Biochemist: The target is a monooxygenase from Verrucomicrobiota, possibly just one domain of it, and the binder is a 65-residue minibinder.

Target: MKDRLSKLNVLVVRYKYDLREDNDIIELSKNEEMLKIWSTIPGLGVKFALANPDENEYGGVYLFEDDESLEAFLASPLLKEWGEHPDVSELTFRKYQVLPDFTLKTIKPNYISGDFINDLAPKS

Starting binder: SVEDKMEEVMKEFEAILKETQKVLEKLKKDPDNEELKAMAQEYDAMLLHLQFEYLRLIRERRRNQ

Modelled complex:
Amino acid sequence: MKDRLSKLNVLVVRYKYDLREDNDIIELSKNEEMLKIWSTIPGLGVKFALANPDENEYGGVYLFEDDESLEAFLASPLLKEWGEHPDVSELTFRKYQVLPDFTLKTIKPNYISGDFINDLAPKS
Amino acid sequence: SVEDKMEEVMKEFEAILKETQKVLEKLKKDPDNEELKAMAQEYDAMLLHLQFEYLRLIRERRRNQ
């Protein structure tokens, strides 16, 4: 239980995209086929894709299953392609680990009557 | 046309994605194969390149409208 949380390797990615007048990244996010690239990254379990359009800032929170997979991603030619793109600036990567005891204590069982996971999933 | 170029980028993306998935299936059976790992990484860089090309074409399309 807590052992799974302590093994999570978290990568936070942030960058600026230099096309403020066109929200092209939001349009891309609607192209389901293009998003499948993220399913091909070894060891990447989930990407929480992030947008702050008012600041022209985008990124993600990436959960990797182990440190080896995260380090392989950081050393990959994909990052070179990303960092060399002319419309991308201020690309940063920060590694974190999860604090399992702290994380578990922030869950509010009374908030959702045990339905917190259901509230995160789409309701039909 | 821009739309024709966008279709070409999508076809190339889908073709490379399919090859990437084949490599990943082979890696499940041979997880220490460094050549397959490098292939998957190079394919991922190509996929990101095509994704950025698609973004450029979205912008070009809007400027022409």

What is the site like?

Structural biologist: It is largely helical, with hydrophobic residues such as M34, I37, L78 and W82, and acidic ones such as D24, E27 and E81. The binder lays two helices against it. Every structure and effect on binding here is a computed estimate, not a measurement. In each round, replacements are made in the best binder so far, the reference, and the partners I name belong to the target.

Biochemist: Start with D44V/F52M/I58F/R61N, in the second helix. Binder D44 hydrogen-bonds to target T40, F52 rests on W82, H85 and V88, I58 lies against D24 and E27, and R61 pairs with E27. Which way would binding move?

Structural biologist: Sharply downward, by prediction, with no reliable placement of the binder. Losing a hydrogen bond, an aromatic ring and a salt bridge together may be too much, but I cannot apportion the blame.

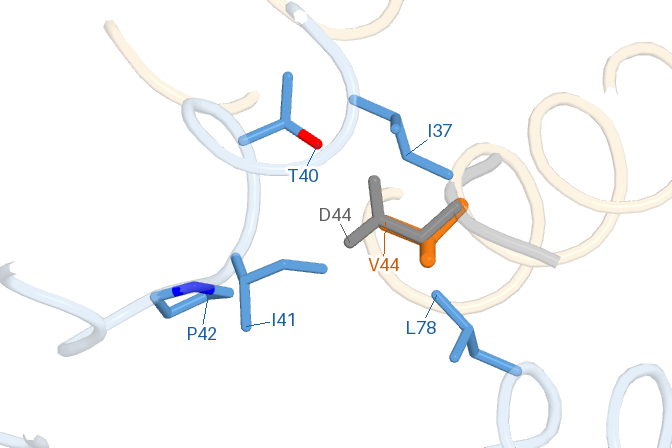
D44V near target T40 and I41, overlaid on the earlier pose, with the old side chain gray, the new one orange and target residues blue. These views use one predicted model apiece and draw its polar contacts as dashes; some don't hold up in repeat predictions, and the text doesn't count them.

Biochemist: Next is K37H/D44V/I58K/R62K. Binder K37 grazes target E68, D44 and I58 sit as before, and R62 forms salt bridges with D22, D24 and E27. Better, worse or a tie?

Structural biologist: Far worse in the prediction, and the complex is uncertain. Valine at 44 again cannot hydrogen-bond to target T40, which makes it a suspect, though it never changes alone.

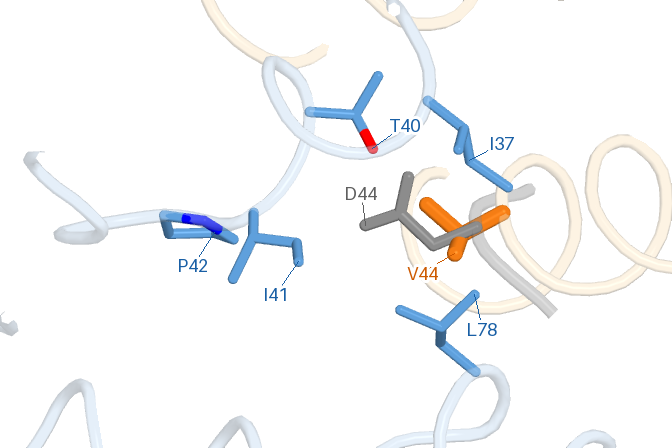
D44V beside target T40, I41 and P42.

Biochemist: In K37Q/H49K/L50M/F52Y, binder K37 and L50 only brush the target, H49 hydrogen-bonds to target E81, and F52 lies on W82. Would binding suffer?

Structural biologist: Yes, it is expected to suffer badly, and no dependable pose emerges. Tyrosine's hydroxyl might fit poorly by target W82 and V88, but the other replacements could be responsible.

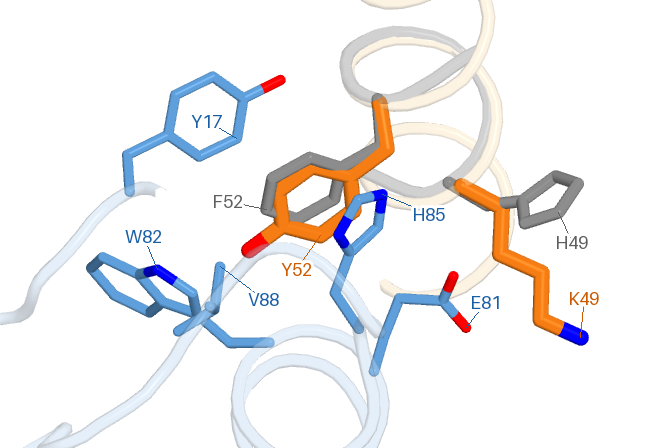
F52Y and H49K near target E81, W82 and H85, superimposed on the earlier pose.

Biochemist: Binder A45 sits against target P77. Is A45D likely to strengthen binding?

Structural biologist: No, it is predicted to weaken it greatly, leaving the binder's placement unclear. I infer that a larger, charged group is costly against proline's nonpolar ring, which offers nothing to compensate for the water it sheds.

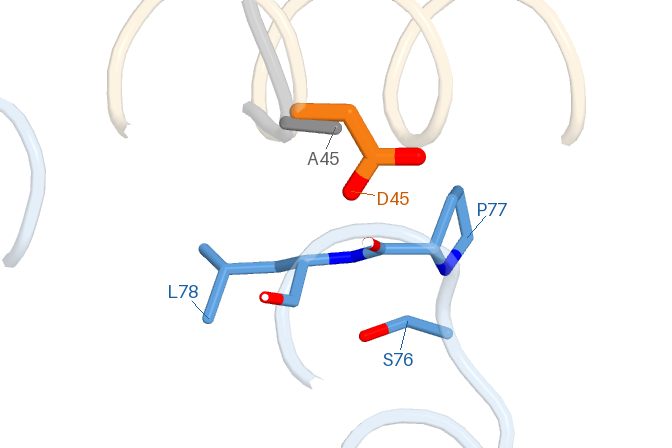
A45D by target S76, P77 and L78, laid over the earlier pose.

Biochemist: Consider L24N/E42R/Y54S/R62K. Binder L24, in the first helix, touches target T40, E42 touches P77, Y54 touches M34, and R62 bridges to the acidic cluster. Where does binding go?

Structural biologist: Downward, the prediction says. Binder N24 gains a hydrogen bond to T40's backbone and S54 still meets M34, but R42 hardly reaches P77. K62 pairs only with D22, and binder I58 and R61 lose E27. That thinner charge network may contribute.

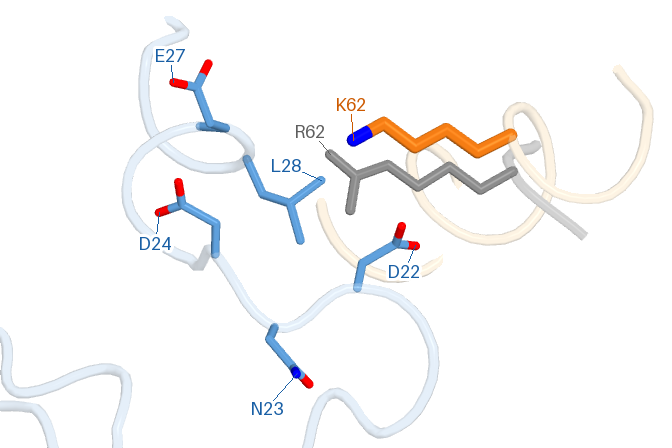
R62K facing target D22, D24 and E27.

Biochemist: How would you tag M10S/L24G/D44G/A45H? Binder M10 lies against target N31, E33 and M34, L24 and D44 meet T40, and A45 meets P77.

Structural biologist: Much worse, as modelled, without a trustworthy pose. Glycines remove side-chain contacts and tend to loosen helices, while histidine may crowd target P77. Any of these could matter.

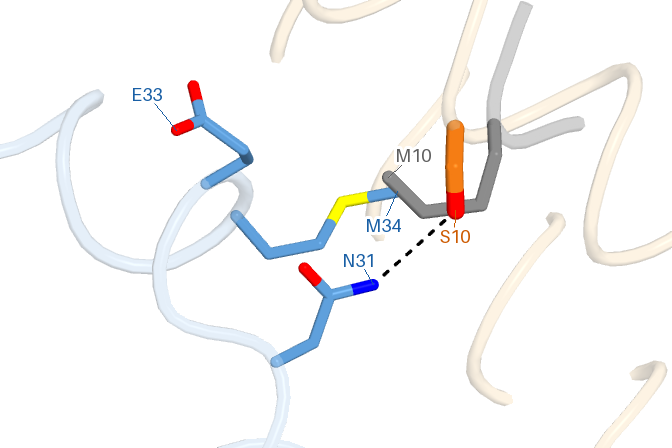
M10S near target N31, E33 and M34.

Biochemist: Take E42D/L50R/F52N/R59Q. Binder E42 touches target P77, L50 skims M34, F52 covers W82, and R59 touches L19 and pairs with D87. Would binding be harmed?

Structural biologist: Yes, severely, according to the prediction, which settles on no clear complex. Small, polar asparagine seems a poor substitute for a ring against target W82, though its effect is not isolated.

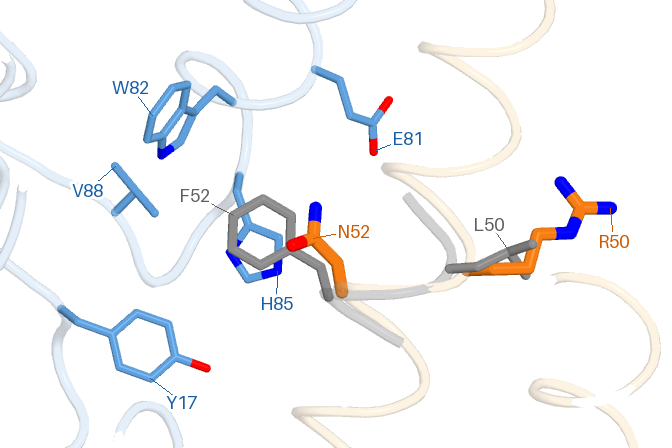
F52N and L50R overlaid on the earlier pose, with target Y17, W82 and H85.

Biochemist: Binder F13, in the first helix, leans on target M34. Is F13I likely to tighten binding?

Structural biologist: No, it probably weakens it in the model. Isoleucine touches M34 and I37, and binder L48 and Q51 gain contacts with target W38, but Q51 loses its hydrogen bond to M34's backbone. Perhaps the flat ring seats the binder better than a branched chain does.

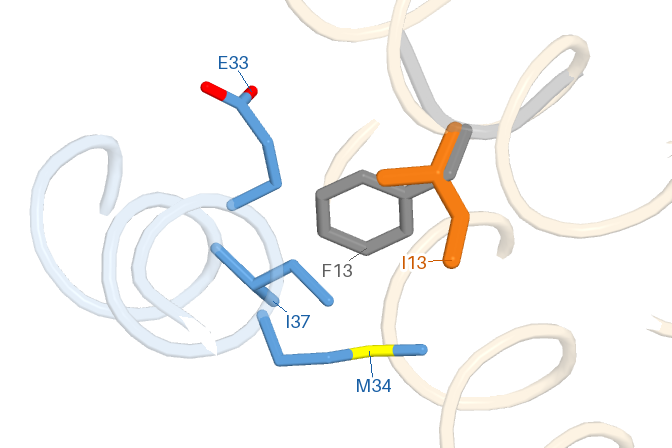
F13I beside target E33, M34 and I37.

Biochemist: With M10Q, we replace the methionine lying against target N31, E33 and M34. Which direction does binding take?

Structural biologist: Upward, by a large predicted margin, so this becomes the reference. Binder Q10 hydrogen-bonds to target N31, although it gives up methionine's packing and Q51 no longer lies against M34. An amide of similar length seems to suit this polar edge better.

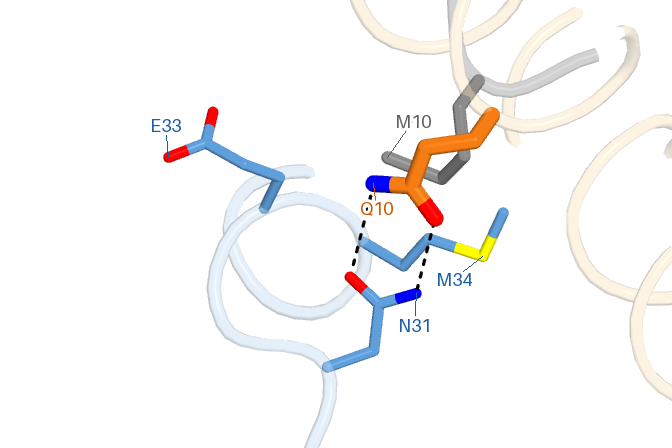
M10Q with target N31, E33 and M34.

Biochemist: Now T20D/F52Q/R62K/R63E. In this reference, binder T20 touches target T40, F52 meets Y17, W82, H85 and V88, R62 pairs with E21 and D24, and R63 is near the like-charged R20. Better, worse or level?

Structural biologist: Far worse, computationally, and the pose is unresolved. Any benefit from removing the repulsion with target R20 is evidently outweighed, perhaps by losing the ring at binder 52 or putting a charge against target T40.

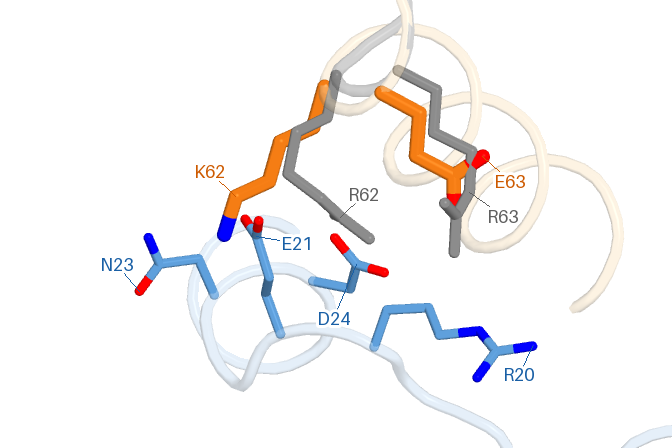
R62K and R63E near target R20, E21 and D24, superimposed on the earlier pose.

Biochemist: Binder D44 hydrogen-bonds to target T40 and touches I41. Would binding suffer with D44W?

Structural biologist: Yes, a decline is predicted. Tryptophan still bonds to T40 and spreads over I41, P42 and L78, but binder E42 loses P77 and R59 loses a hydrogen bond to D18's backbone. The bulky ring may shift the helix, so added contact need not help.

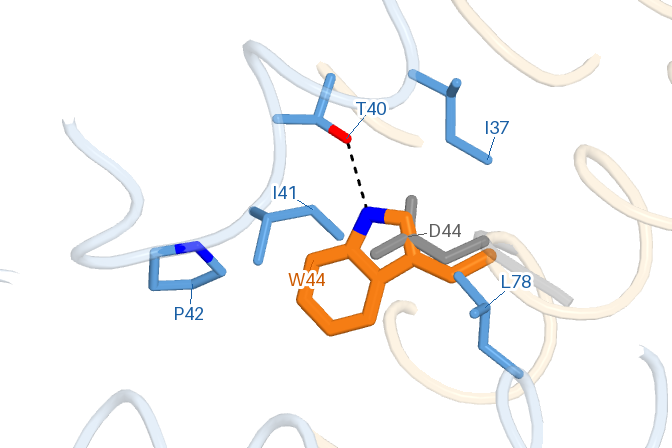
D44W among target T40, I41, P42 and L78.

Biochemist: Is E14K/L48F/F52L/R59N likely to strengthen binding? Binder E14 sits by the like-charged target E33, L48 lies on L78, E81 and W82, F52 spans Y17 to V88, and R59 engages D18 and D87.

Structural biologist: No, the prediction is weaker binding. Binder F48 additionally reaches I37 and W38, and N59 bonds to D24, but K14 scarcely meets E33, L52 keeps only H85, and Q10 loses its bond to N31. Those last two losses are plausible causes.

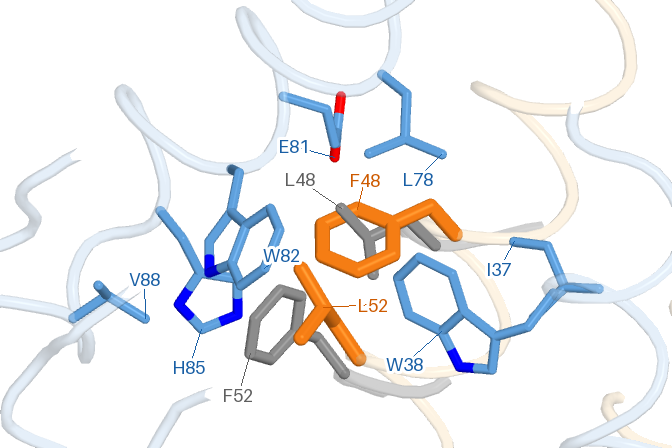
L48F and L52's replacement of phenylalanine, F52L, near target W38, W82 and H85.

Biochemist: Binder Q10 hydrogen-bonds to target N31. Where would Q10S send binding?

Structural biologist: Down, most likely, on the computed evidence. Serine only grazes N31 and M34. It appears too short to make glutamine's hydrogen bond, so polarity alone is probably not enough.

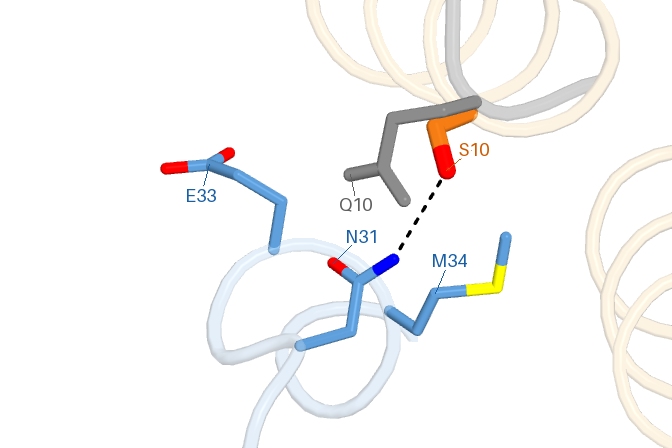
Q10S near target N31 and M34.

Biochemist: Binder R59 bonds to the backbone of target D18 and pairs with D87. How would you label R59Y?

Structural biologist: A predicted tie, so the reference stays. Tyrosine gives up both interactions and rests against target E21. Exposed polar contacts compete with water, which may explain why these are dispensable.

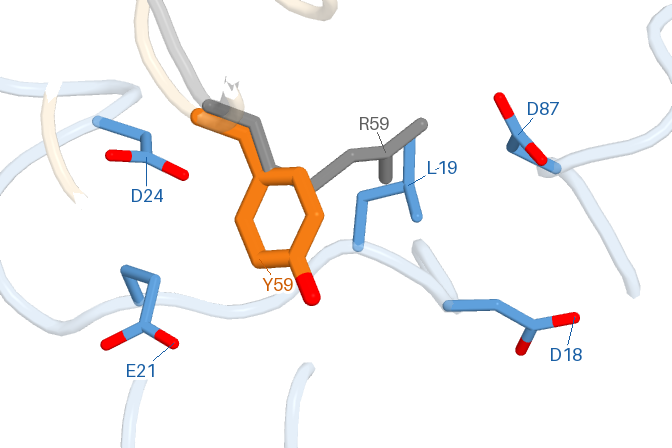
R59Y with target D18, E21 and D87.

Biochemist: Binder F13 now touches target E33 and M34. Would F13H cost binding?

Structural biologist: Yes, it is expected to. Histidine keeps both contacts and adds a hydrogen bond to E33, so the contacts alone do not explain the drop. Since isoleucine also falls short, this position may want a ring that is both large and nonpolar.

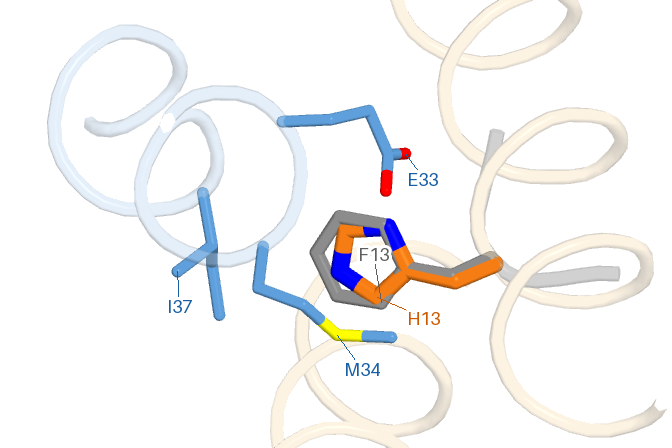
F13H beside target E33 and M34.

Biochemist: Then K5R/D44Q/L47M/L48M. Binder K5 has no lasting target contact, D44 bonds to target T40, L47 touches I37, and L48 lies on L78, E81 and W82. Is binding likely to strengthen?

Structural biologist: Yes, it is predicted to, and this becomes the reference. Binder Q44 bonds to T40 and now to its backbone too, the methionines keep the leucines' partners, and R5 stays off the interface. Glutamine's reach or methionine's flexibility could help, but no replacement can be credited individually.

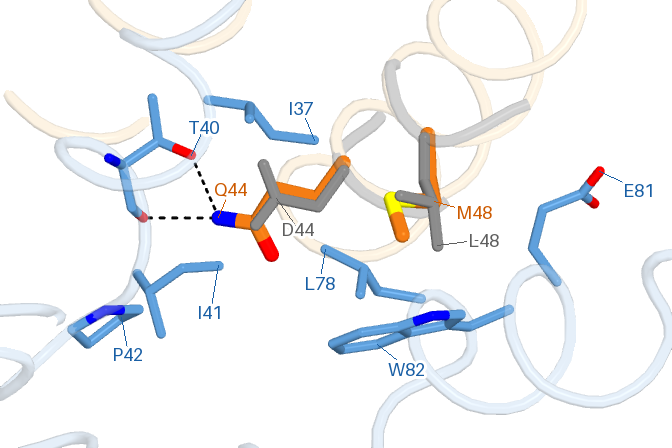
L48M and D44Q against target T40, I41, L78 and W82.

Biochemist: Binder I58 lies against target D24 and E27. Which way would I58H move binding?

Structural biologist: Probably nowhere; the prediction is about flat, and the reference stands. Histidine touches only E27, and binder R61 loses its salt bridge there. This rim seems to tolerate some rearrangement.

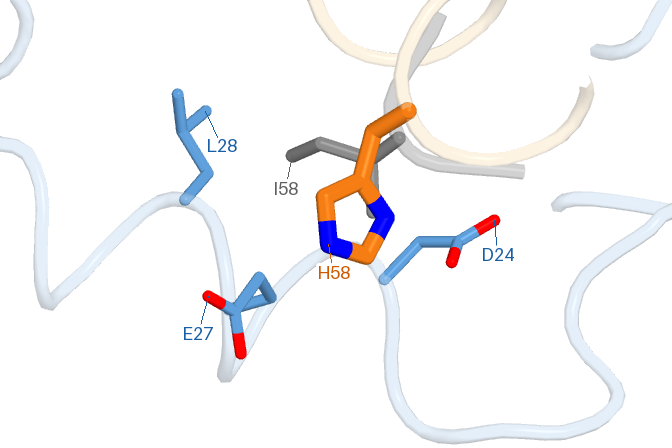
I58H near target D24, E27 and L28.

Biochemist: Binder H49 touches and hydrogen-bonds to target E81. Is H49R better, worse or a tie?

Structural biologist: Roughly a tie, as computed, so we keep histidine. Arginine makes a salt bridge with E81, and binder E42 regains contact with P77. One polar link apparently substitutes for the other.

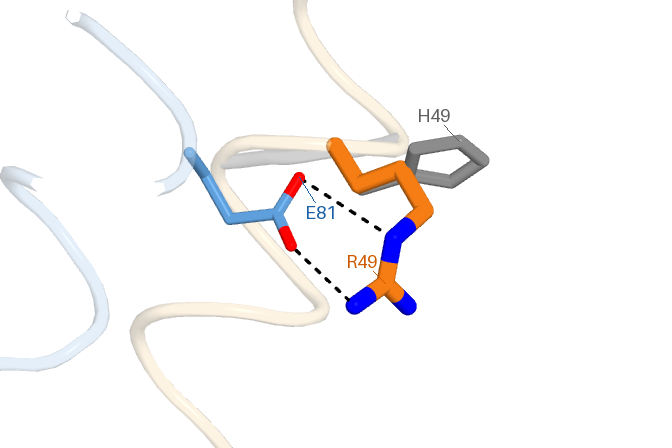
H49R facing target E81.

Biochemist: In E14K/T20L/Q41E/Q51E, binder E14 adjoins target E33, T20 touches T40, Q41 touches P77, and Q51 lies on L28 and bonds to M34's backbone. Would binding suffer?

Structural biologist: Yes, heavily, in the prediction. Binder K14, L20 and E41 keep their partners, but E51 makes only glancing contacts, Q10 loses its bond to N31, and M48 leaves W82. Glutamate cannot donate a hydrogen bond to a backbone carbonyl and brings charge into a hydrophobic area, making Q51E a suspect, though an unproven one.

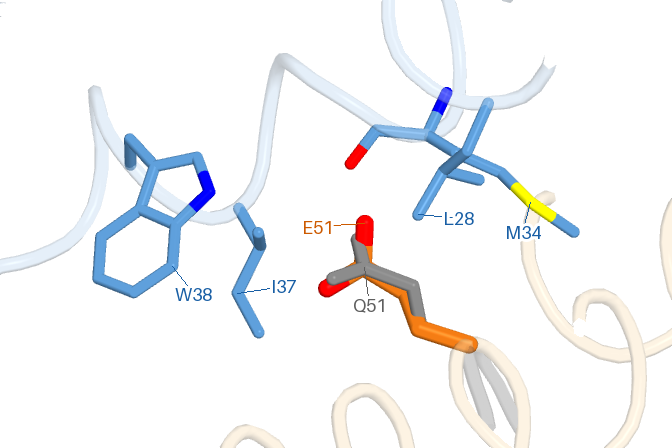
Q51E among target L28, M34, I37 and W38.

Biochemist: Which design comes out best overall?

Structural biologist: The one carrying M10Q and K5R/D44Q/L47M/L48M. It has a confidently modelled interface and far better predicted binding than the start.

Final binder: SVEDRMEEVQKEFEAILKETQKVLEKLKKDPDNEELKAMAQEYQAMMMHLQFEYLRLIRERRRNQ

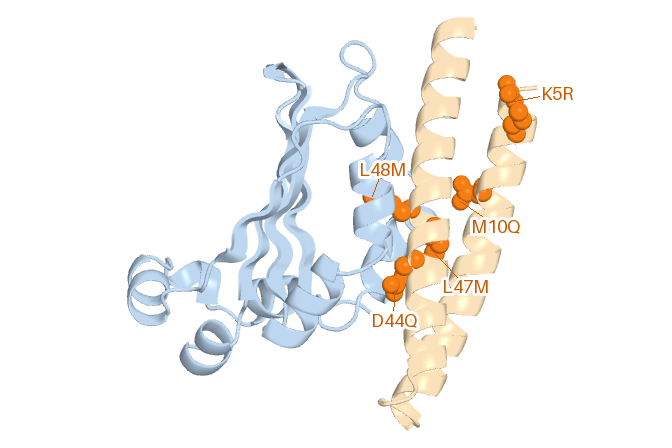
The final complex, with the target pale blue, the binder pale orange and side chains that differ from the start as orange spheres.

Biochemist: So what does this target want from a binder?

Structural biologist: The predictions favor a nonpolar center with polar groups long enough to reach their partners. The clearest evidence is for glutamine at binder position 10 to bond with target N31, phenylalanine at 13 against M34, and a small, uncharged residue at 45 against P77.

They also favor, as a set, glutamine at 44 for target T40 and methionines at 47 and 48 over I37, L78 and W82. Binder Q51 against M34's backbone, F52 over W82 and R62 by the acidic cluster look worth keeping, although they change only alongside other residues. Binder L55, against Y17, I25 and L28, is never varied. Positions 49, 58 and 59 each accept an alternative with little predicted effect.

The predictions argue against aspartate at 45, tryptophan at 44, serine at 10, and isoleucine or histidine at 13, and more tentatively against an acid at 51 or giving up phenylalanine at 52.